Student: How does an antibody grip a surface where greasy side chains sit among acidic and basic ones? That is the problem posed by this site on a ketosteroid isomerase homolog.

The target is: MTDGPELDPVSVAVRFNECINRRDPDAMSDLMSEDHCFVDTEGAVISGRQPCLDAWRVFFASFPDYRNHFASIIVRGGVATAVGHSVCSEPSLAGPALWTAVVRQNKVAEWRVYADTPEARTRLAIRQD

The starting antibody Fv is: VH: QVQLVQSGAEVKKPGASVKVSCKASGYTLKVYFMHWVRQAPGQGLEWMGRILFNSDLIKYAPRLQDRVTMTRDTSTSTVYMELSSLRSEDTAVYYCARGKGAMGGIAYWGQGTTVTVSS VL: DVVMTQSPLSLPVTLGQPASISCKSSQSLEGPLGDSALNWFQQRPGQSPRRLIYEASIRDSGVPDRFSGSGSGTDFTLKISRVEAEDVGVYYCMQNLQLPYTFGQGTRLEIK

Modelled complex:
Amino acid sequence: MTDGPELDPVSVAVRFNECINRRDPDAMSDLMSEDHCFVDTEGAVISGRQPCLDAWRVFFASFPDYRNHFASIIVRGGVATAVGHSVCSEPSLAGPALWTAVVRQNKVAEWRVYADTPEARTRLAIRQD
Amino acid sequence: QVQLVQSGAEVKKPGASVKVSCKASGYTLKVYFMHWVRQAPGQGLEWMGRILFNSDLIKYAPRLQDRVTMTRDTSTSTVYMELSSLRSEDTAVYYCARGKGAMGGIAYWGQGTTVTVSS
Amino acid sequence: DVVMTQSPLSLPVTLGQPASISCKSSQSLEGPLGDSALNWFQQRPGQSPRRLIYEASIRDSGVPDRFSGSGSGTDFTLKISRVEAEDVGVYYCMQNLQLPYTFGQGTRLEIK
Repeated sequence: MTDGPELDPVSVAVRFNECINRRDPDAMSDLMSEDHCFVDTEGAVISGRQPCLDAWRVFFASFPDYRNHFASIIVRGGVATAVGHSVCSEPSLAGPALWTAVVRQNKVAEWRVYADTPEARTRLAIRQD
Repeated sequence: QVQLVQSGAEVKKPGASVKVSCKASGYTLKVYFMHWVRQAPGQGLEWMGRILFNSDLIKYAPRLQDRVTMTRDTSTSTVYMELSSLRSEDTAVYYCARGKGAMGGIAYWGQGTTVTVSS
Repeated sequence: DVVMTQSPLSLPVTLGQPASISCKSSQSLEGPLGDSALNWFQQRPGQSPRRLIYEASIRDSGVPDRFSGSGSGTDFTLKISRVEAEDVGVYYCMQNLQLPYTFGQGTRLEIK
């Protein structure tokens, strides 16, 4: 972690995802704004940096083999949008997924996961294959 | 598909407690919020709180926080809601509910448990 | 707490005609990406509630396309393009942006 110039949102989102893949909530905390929130596939929100970290600690303990793999990532106006998949021995946590990271001042203000559906791709302006 | 099955109807006197169970069956994640929502006769819906199934992350509605307790038994995929110091206005159908995702909203609903509080 | 206000509270409708239900929140439900933490539920007589719409406009799976949701910020609408007999029941909006989650008072839809 460096005090270098402002990073683009892609770099911040990738670093945040690397912390998820390492199950490193302390490093995640350094990348979260104080008003950070998590939004799930149904739009339900966990508000606040500490409540989100508490949830991540439980998640990492429950699913220590969970990993996200980004296949592509683009940015528009401070929002990074990733397409990829998750891997986990728990089948319901594996498979295609989309993510957005709202990035402000080198911090993730919102981390959001989407089911990879045509509707979600349209909402996120992702080209259909 | 997730199915939520709740315990049977209860009749209680004022001042007693009631404990309602909600068992998830079918395909289920080990990390999800279970919500409790109640509905008094002829009335609307009131969110009571939520518990993260695989931890102690619990939030209660402020109106009820002094009387409601939510617990879970991970070995049976069951969550419980206990309401103490019952009053006649606690007469309601009590629902458990969860989202389709890991930390989700409210999509799947149990069948409801009728709790009647009468002297 | 976010107060959710529905109108009308009672909605008699002729079969085959459209129906529209309004839901207003006491504060914005809009997230940073312009999405809204607003859900619609249907409760048929004697049944548990059923989710129709999440994120203001996304139909849940298995919900007929005659149901649609719209709106943003503080003003939301549920529409039924052609009311059918099975649509009788009470409709609730709910916000899930902030705890405690809060519901509107409900709108009772009845067939004239």

Tutor: It has to cover the nonpolar patches without stranding charges away from water. Every structure and binding outcome here is a computed prediction, not a measurement. Numbering is sequential along each chain; antibody residues are marked heavy or light, and the rest are the target's.

Student: Which way does heavy Gly105→Arg shift affinity?

Tutor: Sharply downward, by prediction. This CDR-H3 glycine lies just within reach of Asp40, Glu42 and Ala44. Arginine might seem suited to those acids, but the design has no reliable bound structure. Lack of room is a plausible cause.

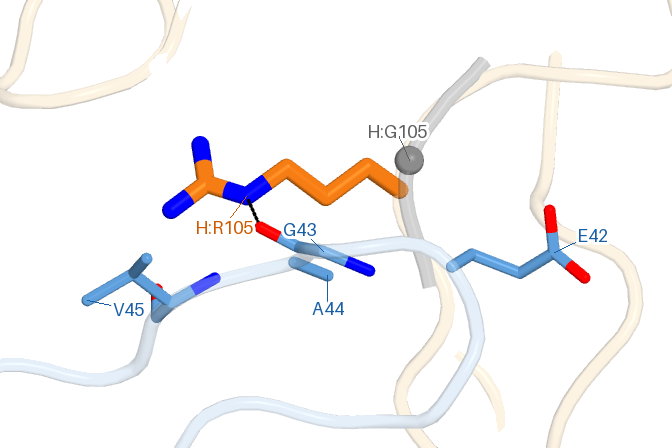
Heavy Gly105→Arg, with the old residue gray, the new one orange, and target Glu42, Gly43, Ala44 and Val45 blue. Here and below, any dashes link polar atoms that lie close in one sampled model; the text goes by what most predictions agree on, which may be fewer bonds.

Student: With heavy Ser55→Ile, would the antibody hold on more firmly?

Tutor: No, less firmly, the prediction says. The serine, in CDR-H2, rests against Val58. A larger, branched side chain may fit poorly there, but its placement is too uncertain to tell.

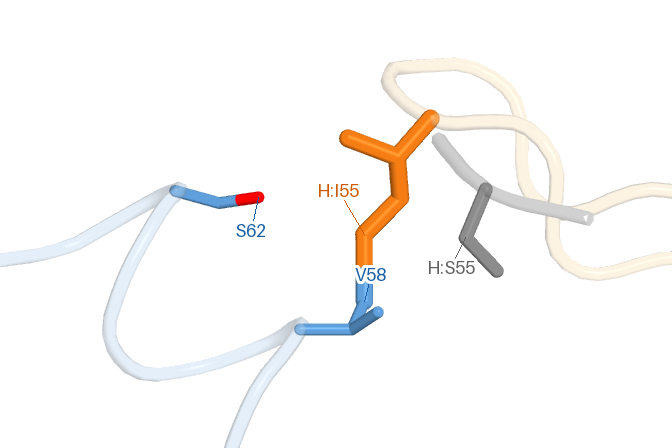
Heavy Ser55→Ile beside target Val58 and Ser62.

Student: Does heavy Gly99→Trp lose or gain affinity?

Tutor: It loses a great deal of predicted affinity. This CDR-H3 glycine only grazes Glu42, and with tryptophan no convincing binding arrangement emerges. The loop probably cannot house so large a ring.

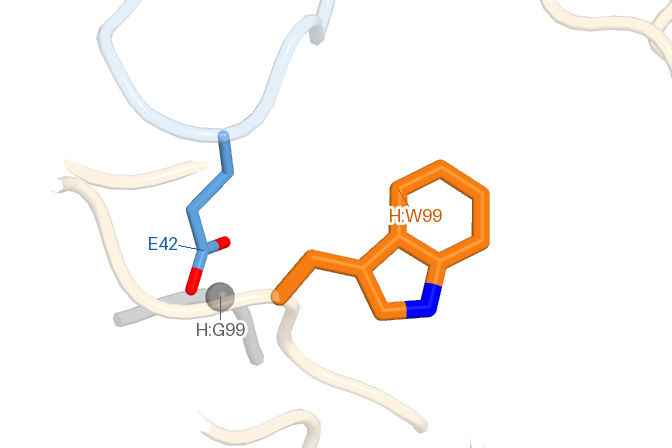
Heavy Gly99→Trp near target Glu42.

Student: Would you expect light Ile58→Ser to loosen the hold?

Tutor: No, the modelled hold is about the same. The CDR-L2 isoleucine brushes Arg123, while serine makes no lasting contact. Light Asp35 settles against Arg123, and light Glu55 loses its hydrogen bond to the Gly43 backbone. The starting design remains the parent, the best so far and the basis for the next swap.

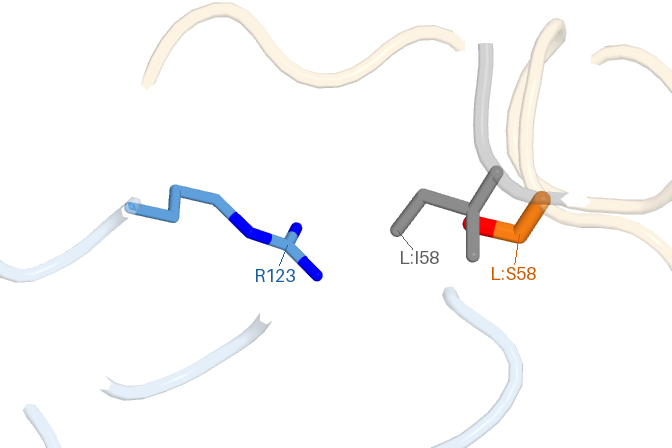
Light Ile58→Ser near target Arg123.

Student: Does heavy Met103→Phe/Ala107→Lys make binding less effective?

Tutor: No, it is predicted to be far more effective, and this design becomes the parent. Both swaps are in CDR-H3. The methionine lies against Phe38, Ile46 and Ala55; phenylalanine keeps those neighbors and reaches Phe59, suggesting that an aromatic ring fills this hydrophobic patch better. The lysine, like the alanine, hardly meets Glu42, though its charge is complementary. Heavy Thr28 also gains a hydrogen bond to Glu90. Since the swaps arrive together, neither can take sole credit.

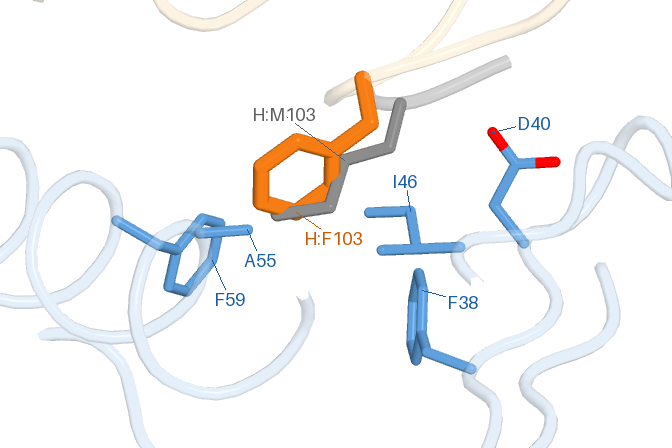
Heavy Met103→Phe among target Phe38, Asp40, Ile46, Ala55 and Phe59.

Student: In which direction does light Leu97→Arg move affinity?

Tutor: Upward; affinity is expected to rise, so the arginine joins the parent. The CDR-L3 leucine only skims Ser47, whereas the arginine hydrogen-bonds to it through its own backbone. Heavy Leu57 also gains contact with Val58. Because that bond uses the backbone, the benefit may reflect loop positioning more than charge.

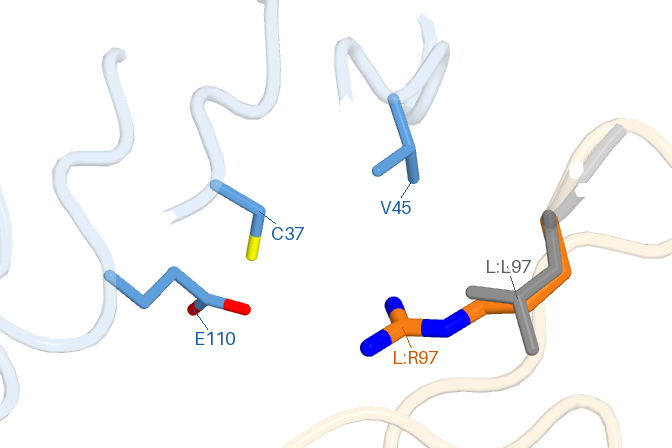
Light Leu97→Arg with target Cys37, Val45 and Glu110.

Student: Would heavy Leu57→Lys/Lys100→Asp give a firmer grip?

Tutor: No, the computed grip is weaker. In CDR-H2, the leucine touches Asp54 and Val58, but its replacement keeps only Asp54. In CDR-H3, aspartate preserves the backbone hydrogen bond to Glu42 while setting one negative charge beside another. Light Asp35 also loses a salt bridge to Arg123 and sits near Glu110. Repulsion and lost packing could both contribute.

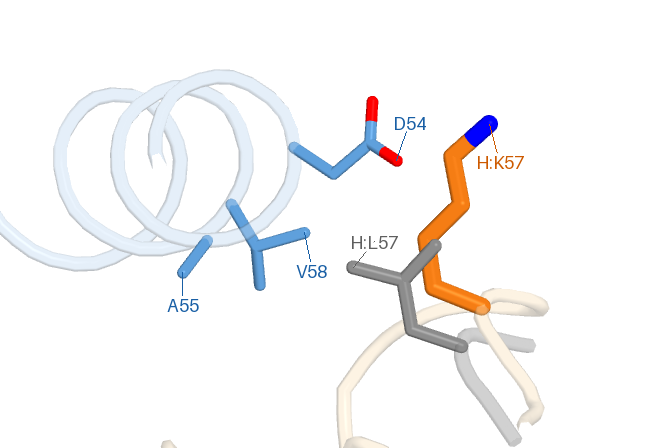
Heavy Leu57→Lys beside target Asp54, Ala55 and Val58.

Student: Relative to the parent, does heavy Leu52→Val/light Glu55→Ala gain or lose affinity?

Tutor: It is predicted to lose affinity. The CDR-H2 leucine leans on Val58, which the shorter valine scarcely reaches. In CDR-L2, alanine gives up the glutamate's contact with Gly43 and its salt bridges to Arg112 and Arg123. Either loss could account for the drop.

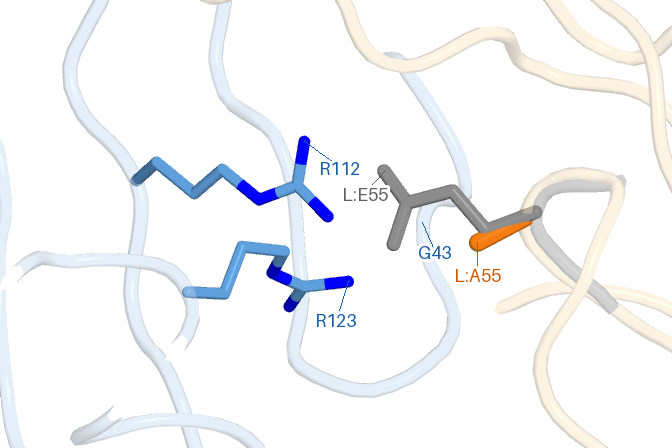
Light Glu55→Ala with target Gly43, Arg112 and Arg123.

Student: Should heavy Gly105→Ala/light Ala37→Val loosen the hold?

Tutor: Yes, the modelled hold loosens. Heavy Ala105 stays at the fringe of Glu42 and Ala44, while heavy Gly101 loses its backbone hydrogen bond to Glu42. The CDR-L1 valine sits more snugly against Val45 than alanine does, and light Glu55 regains its bond to Gly43, yet these gains fall short. As arginine also fares poorly at heavy position 105, even a methyl group may disturb the loop, though the valine could share the blame.

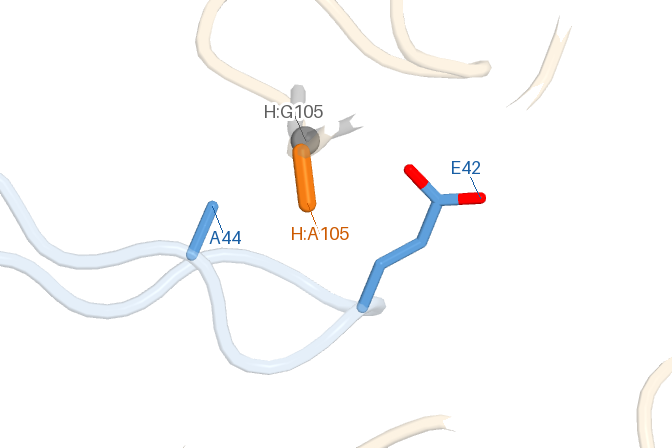
Heavy Gly105→Ala near target Glu42 and Ala44.

Student: Does light Glu55→Tyr make the antibody less effective at binding?

Tutor: Yes, less effective, by prediction. Tyrosine lies against Val39 and Arg112, but a neutral ring cannot replace the salt bridges to Arg112 and Arg123. The bridge from light Arg51 to Glu42 goes too. Together with the alanine design, this suggests that negative charge matters here.

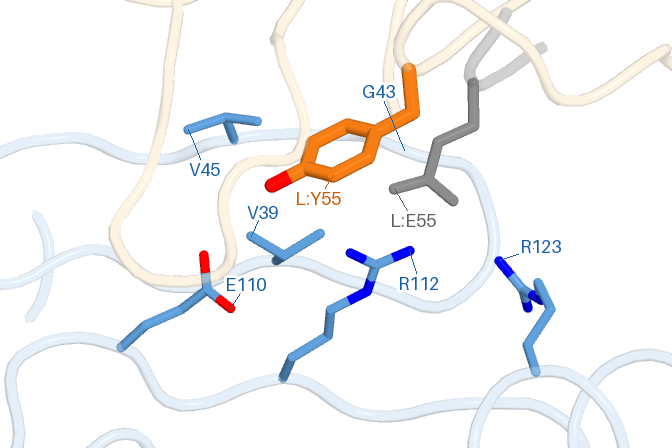
Light Glu55→Tyr among target Val39, Gly43, Val45, Glu110, Arg112 and Arg123.

Student: Predict which way heavy Gly104→Tyr shifts affinity.

Tutor: Downward; expected affinity drops steeply. The backbone hydrogen bond from this CDR-H3 position to Asp40 survives, but heavy Val31 leaves Val58, heavy Phe33 leaves Ile46, and light Asp35 trades its Arg123 salt bridge for a place near the like-charged Glu110. Accommodating the ring seems to shift the wider interface.

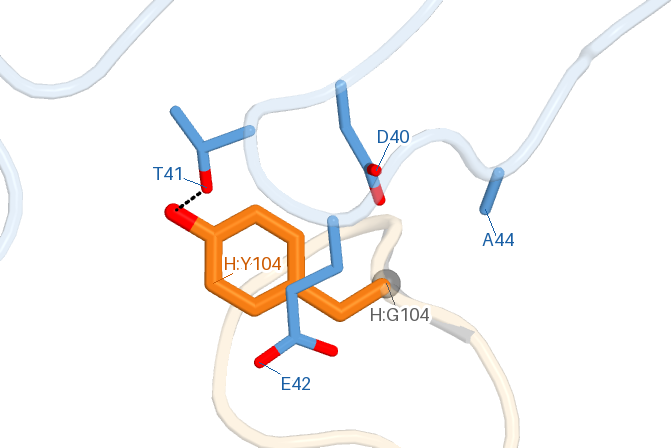
Heavy Gly104→Tyr beside target Asp40, Thr41, Glu42 and Ala44.

Student: Would the antibody hold on more firmly with heavy Gly99→Val?

Tutor: No, less firmly in the prediction. Valine makes as little contact with Glu42 as glycine does, and heavy Lys100 and heavy Gly101 lose their backbone hydrogen bonds to that residue. A new bond from light Asn96 to the Gly43 backbone does not compensate. With tryptophan also unfavorable, I infer that the loop's shape depends on glycine's small size or flexibility.

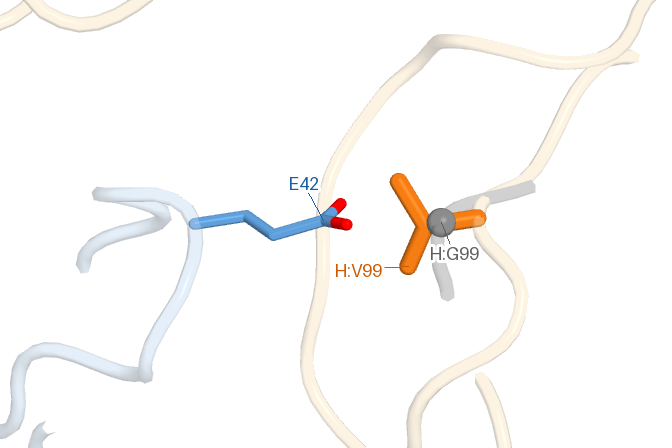
Heavy Gly99→Val near target Glu42.

Student: Is light Leu33→Val a gain or a loss?

Tutor: Neither; computed affinity is about level, and the parent stays. The CDR-L1 leucine covers Val79, Thr100 and Val102, while valine keeps only Val79. Light Asp35 presses closer to Arg112, heavy Leu57 leaves Val58, and light Arg97 loses its backbone bond to Ser47. The contacts do not explain why these losses cost so little.

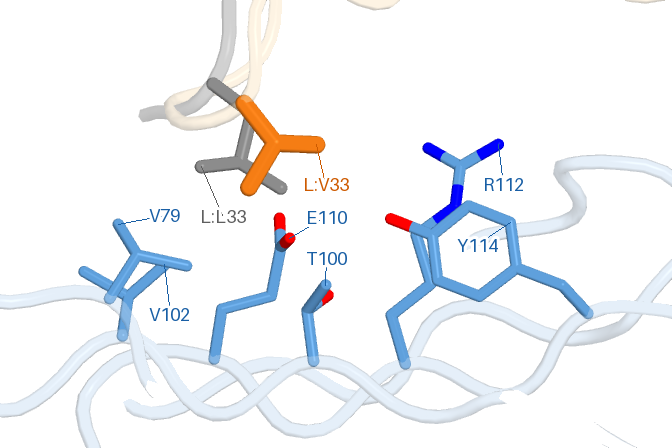
Light Leu33→Val with target Val79, Thr100, Val102, Glu110, Arg112 and Tyr114.

Student: Do you expect light Gly31→Leu to loosen the grip?

Tutor: No, it tightens the predicted grip, and this design becomes the parent. The CDR-L1 glycine has no stable contact, whereas leucine nestles against Cys37 and Val45, probably burying more nonpolar surface. Elsewhere, heavy Ala102 meets Phe59, the light Pro32 backbone bonds to Arg104, and heavy Lys107 replaces light Arg51 as the salt-bridge partner of Glu42. Heavy Gly101 loses its bond to Glu42, and light Leu33 leaves Thr100.

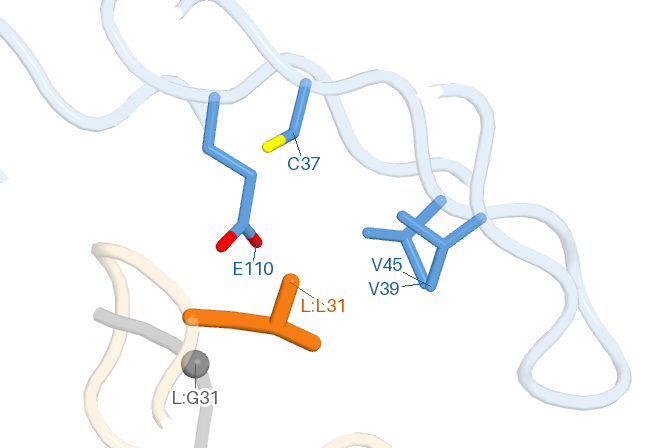
Light Gly31→Leu among target Cys37, Val39, Val45 and Glu110.

Student: Does heavy Tyr27→Glu leave binding less effective?

Tutor: No, it is modelled as about equally effective, so the parent stands. This CDR-H1 tyrosine hydrogen-bonds to Glu90 and Ser92 in the starting design, but only grazes Ser92 in the parent, so there may be little to lose. Glutamate finds no steady partner. Heavy Lys100 loses its bond to Glu42, light Ile58 leaves Arg123, and light Asp60 nears the like-charged Glu42, all without evident cost.

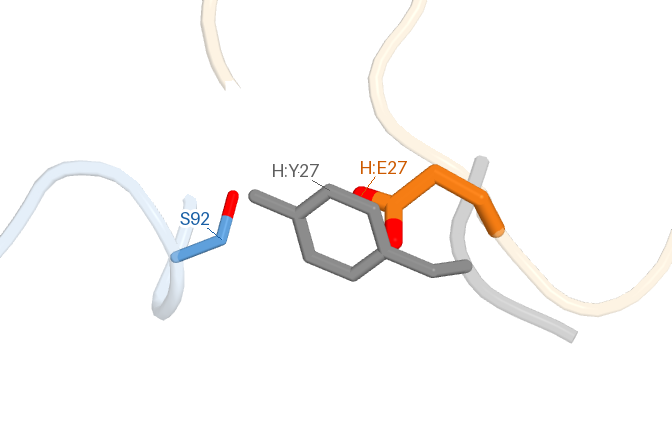
Heavy Tyr27→Glu near target Ser92.

Student: Which design comes out best overall?

Tutor: The one carrying heavy Met103→Phe/Ala107→Lys and light Gly31→Leu/Leu97→Arg. It is predicted to bind far better than the start, and its interface is modelled with confidence.

Its sequence is: VH: QVQLVQSGAEVKKPGASVKVSCKASGYTLKVYFMHWVRQAPGQGLEWMGRILFNSDLIKYAPRLQDRVTMTRDTSTSTVYMELSSLRSEDTAVYYCARGKGAFGGIKYWGQGTTVTVSS VL: DVVMTQSPLSLPVTLGQPASISCKSSQSLELPLGDSALNWFQQRPGQSPRRLIYEASIRDSGVPDRFSGSGSGTDFTLKISRVEAEDVGVYYCMQNRQLPYTFGQGTRLEIK

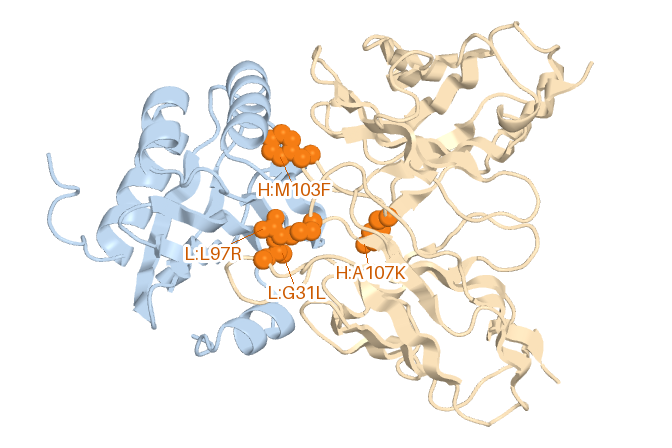
The whole final complex, with the target pale blue, the antibody pale orange, and side chains that differ from the start as orange spheres.

Student: So what does this target want from a binder?

Tutor: The predictions favor hydrophobic side chains where it offers nonpolar surface: leucine at light 31 against Cys37 and Val45, and phenylalanine at heavy 103 among Phe38, Ile46, Ala55 and Phe59. The evidence for that phenylalanine is shared with heavy Lys107, beside Glu42. Paired swaps also suggest keeping heavy Leu52 and heavy Leu57 against Val58.

Among polar groups, they favor an acid at light 55 facing Arg112 and Arg123, which light Asp35 also engages, and arginine at light 97 by Ser47. They favor glycine at heavy 99, 104 and 105, where CDR-H3 runs close to Asp40 and Glu42. Light 33, light 58 and heavy 27 tolerate the swaps tried.

They argue against enlarging those CDR-H3 glycines, putting isoleucine at heavy 55, removing the charge at light 55 and, more tentatively, placing an acid at heavy 100 beside Glu42.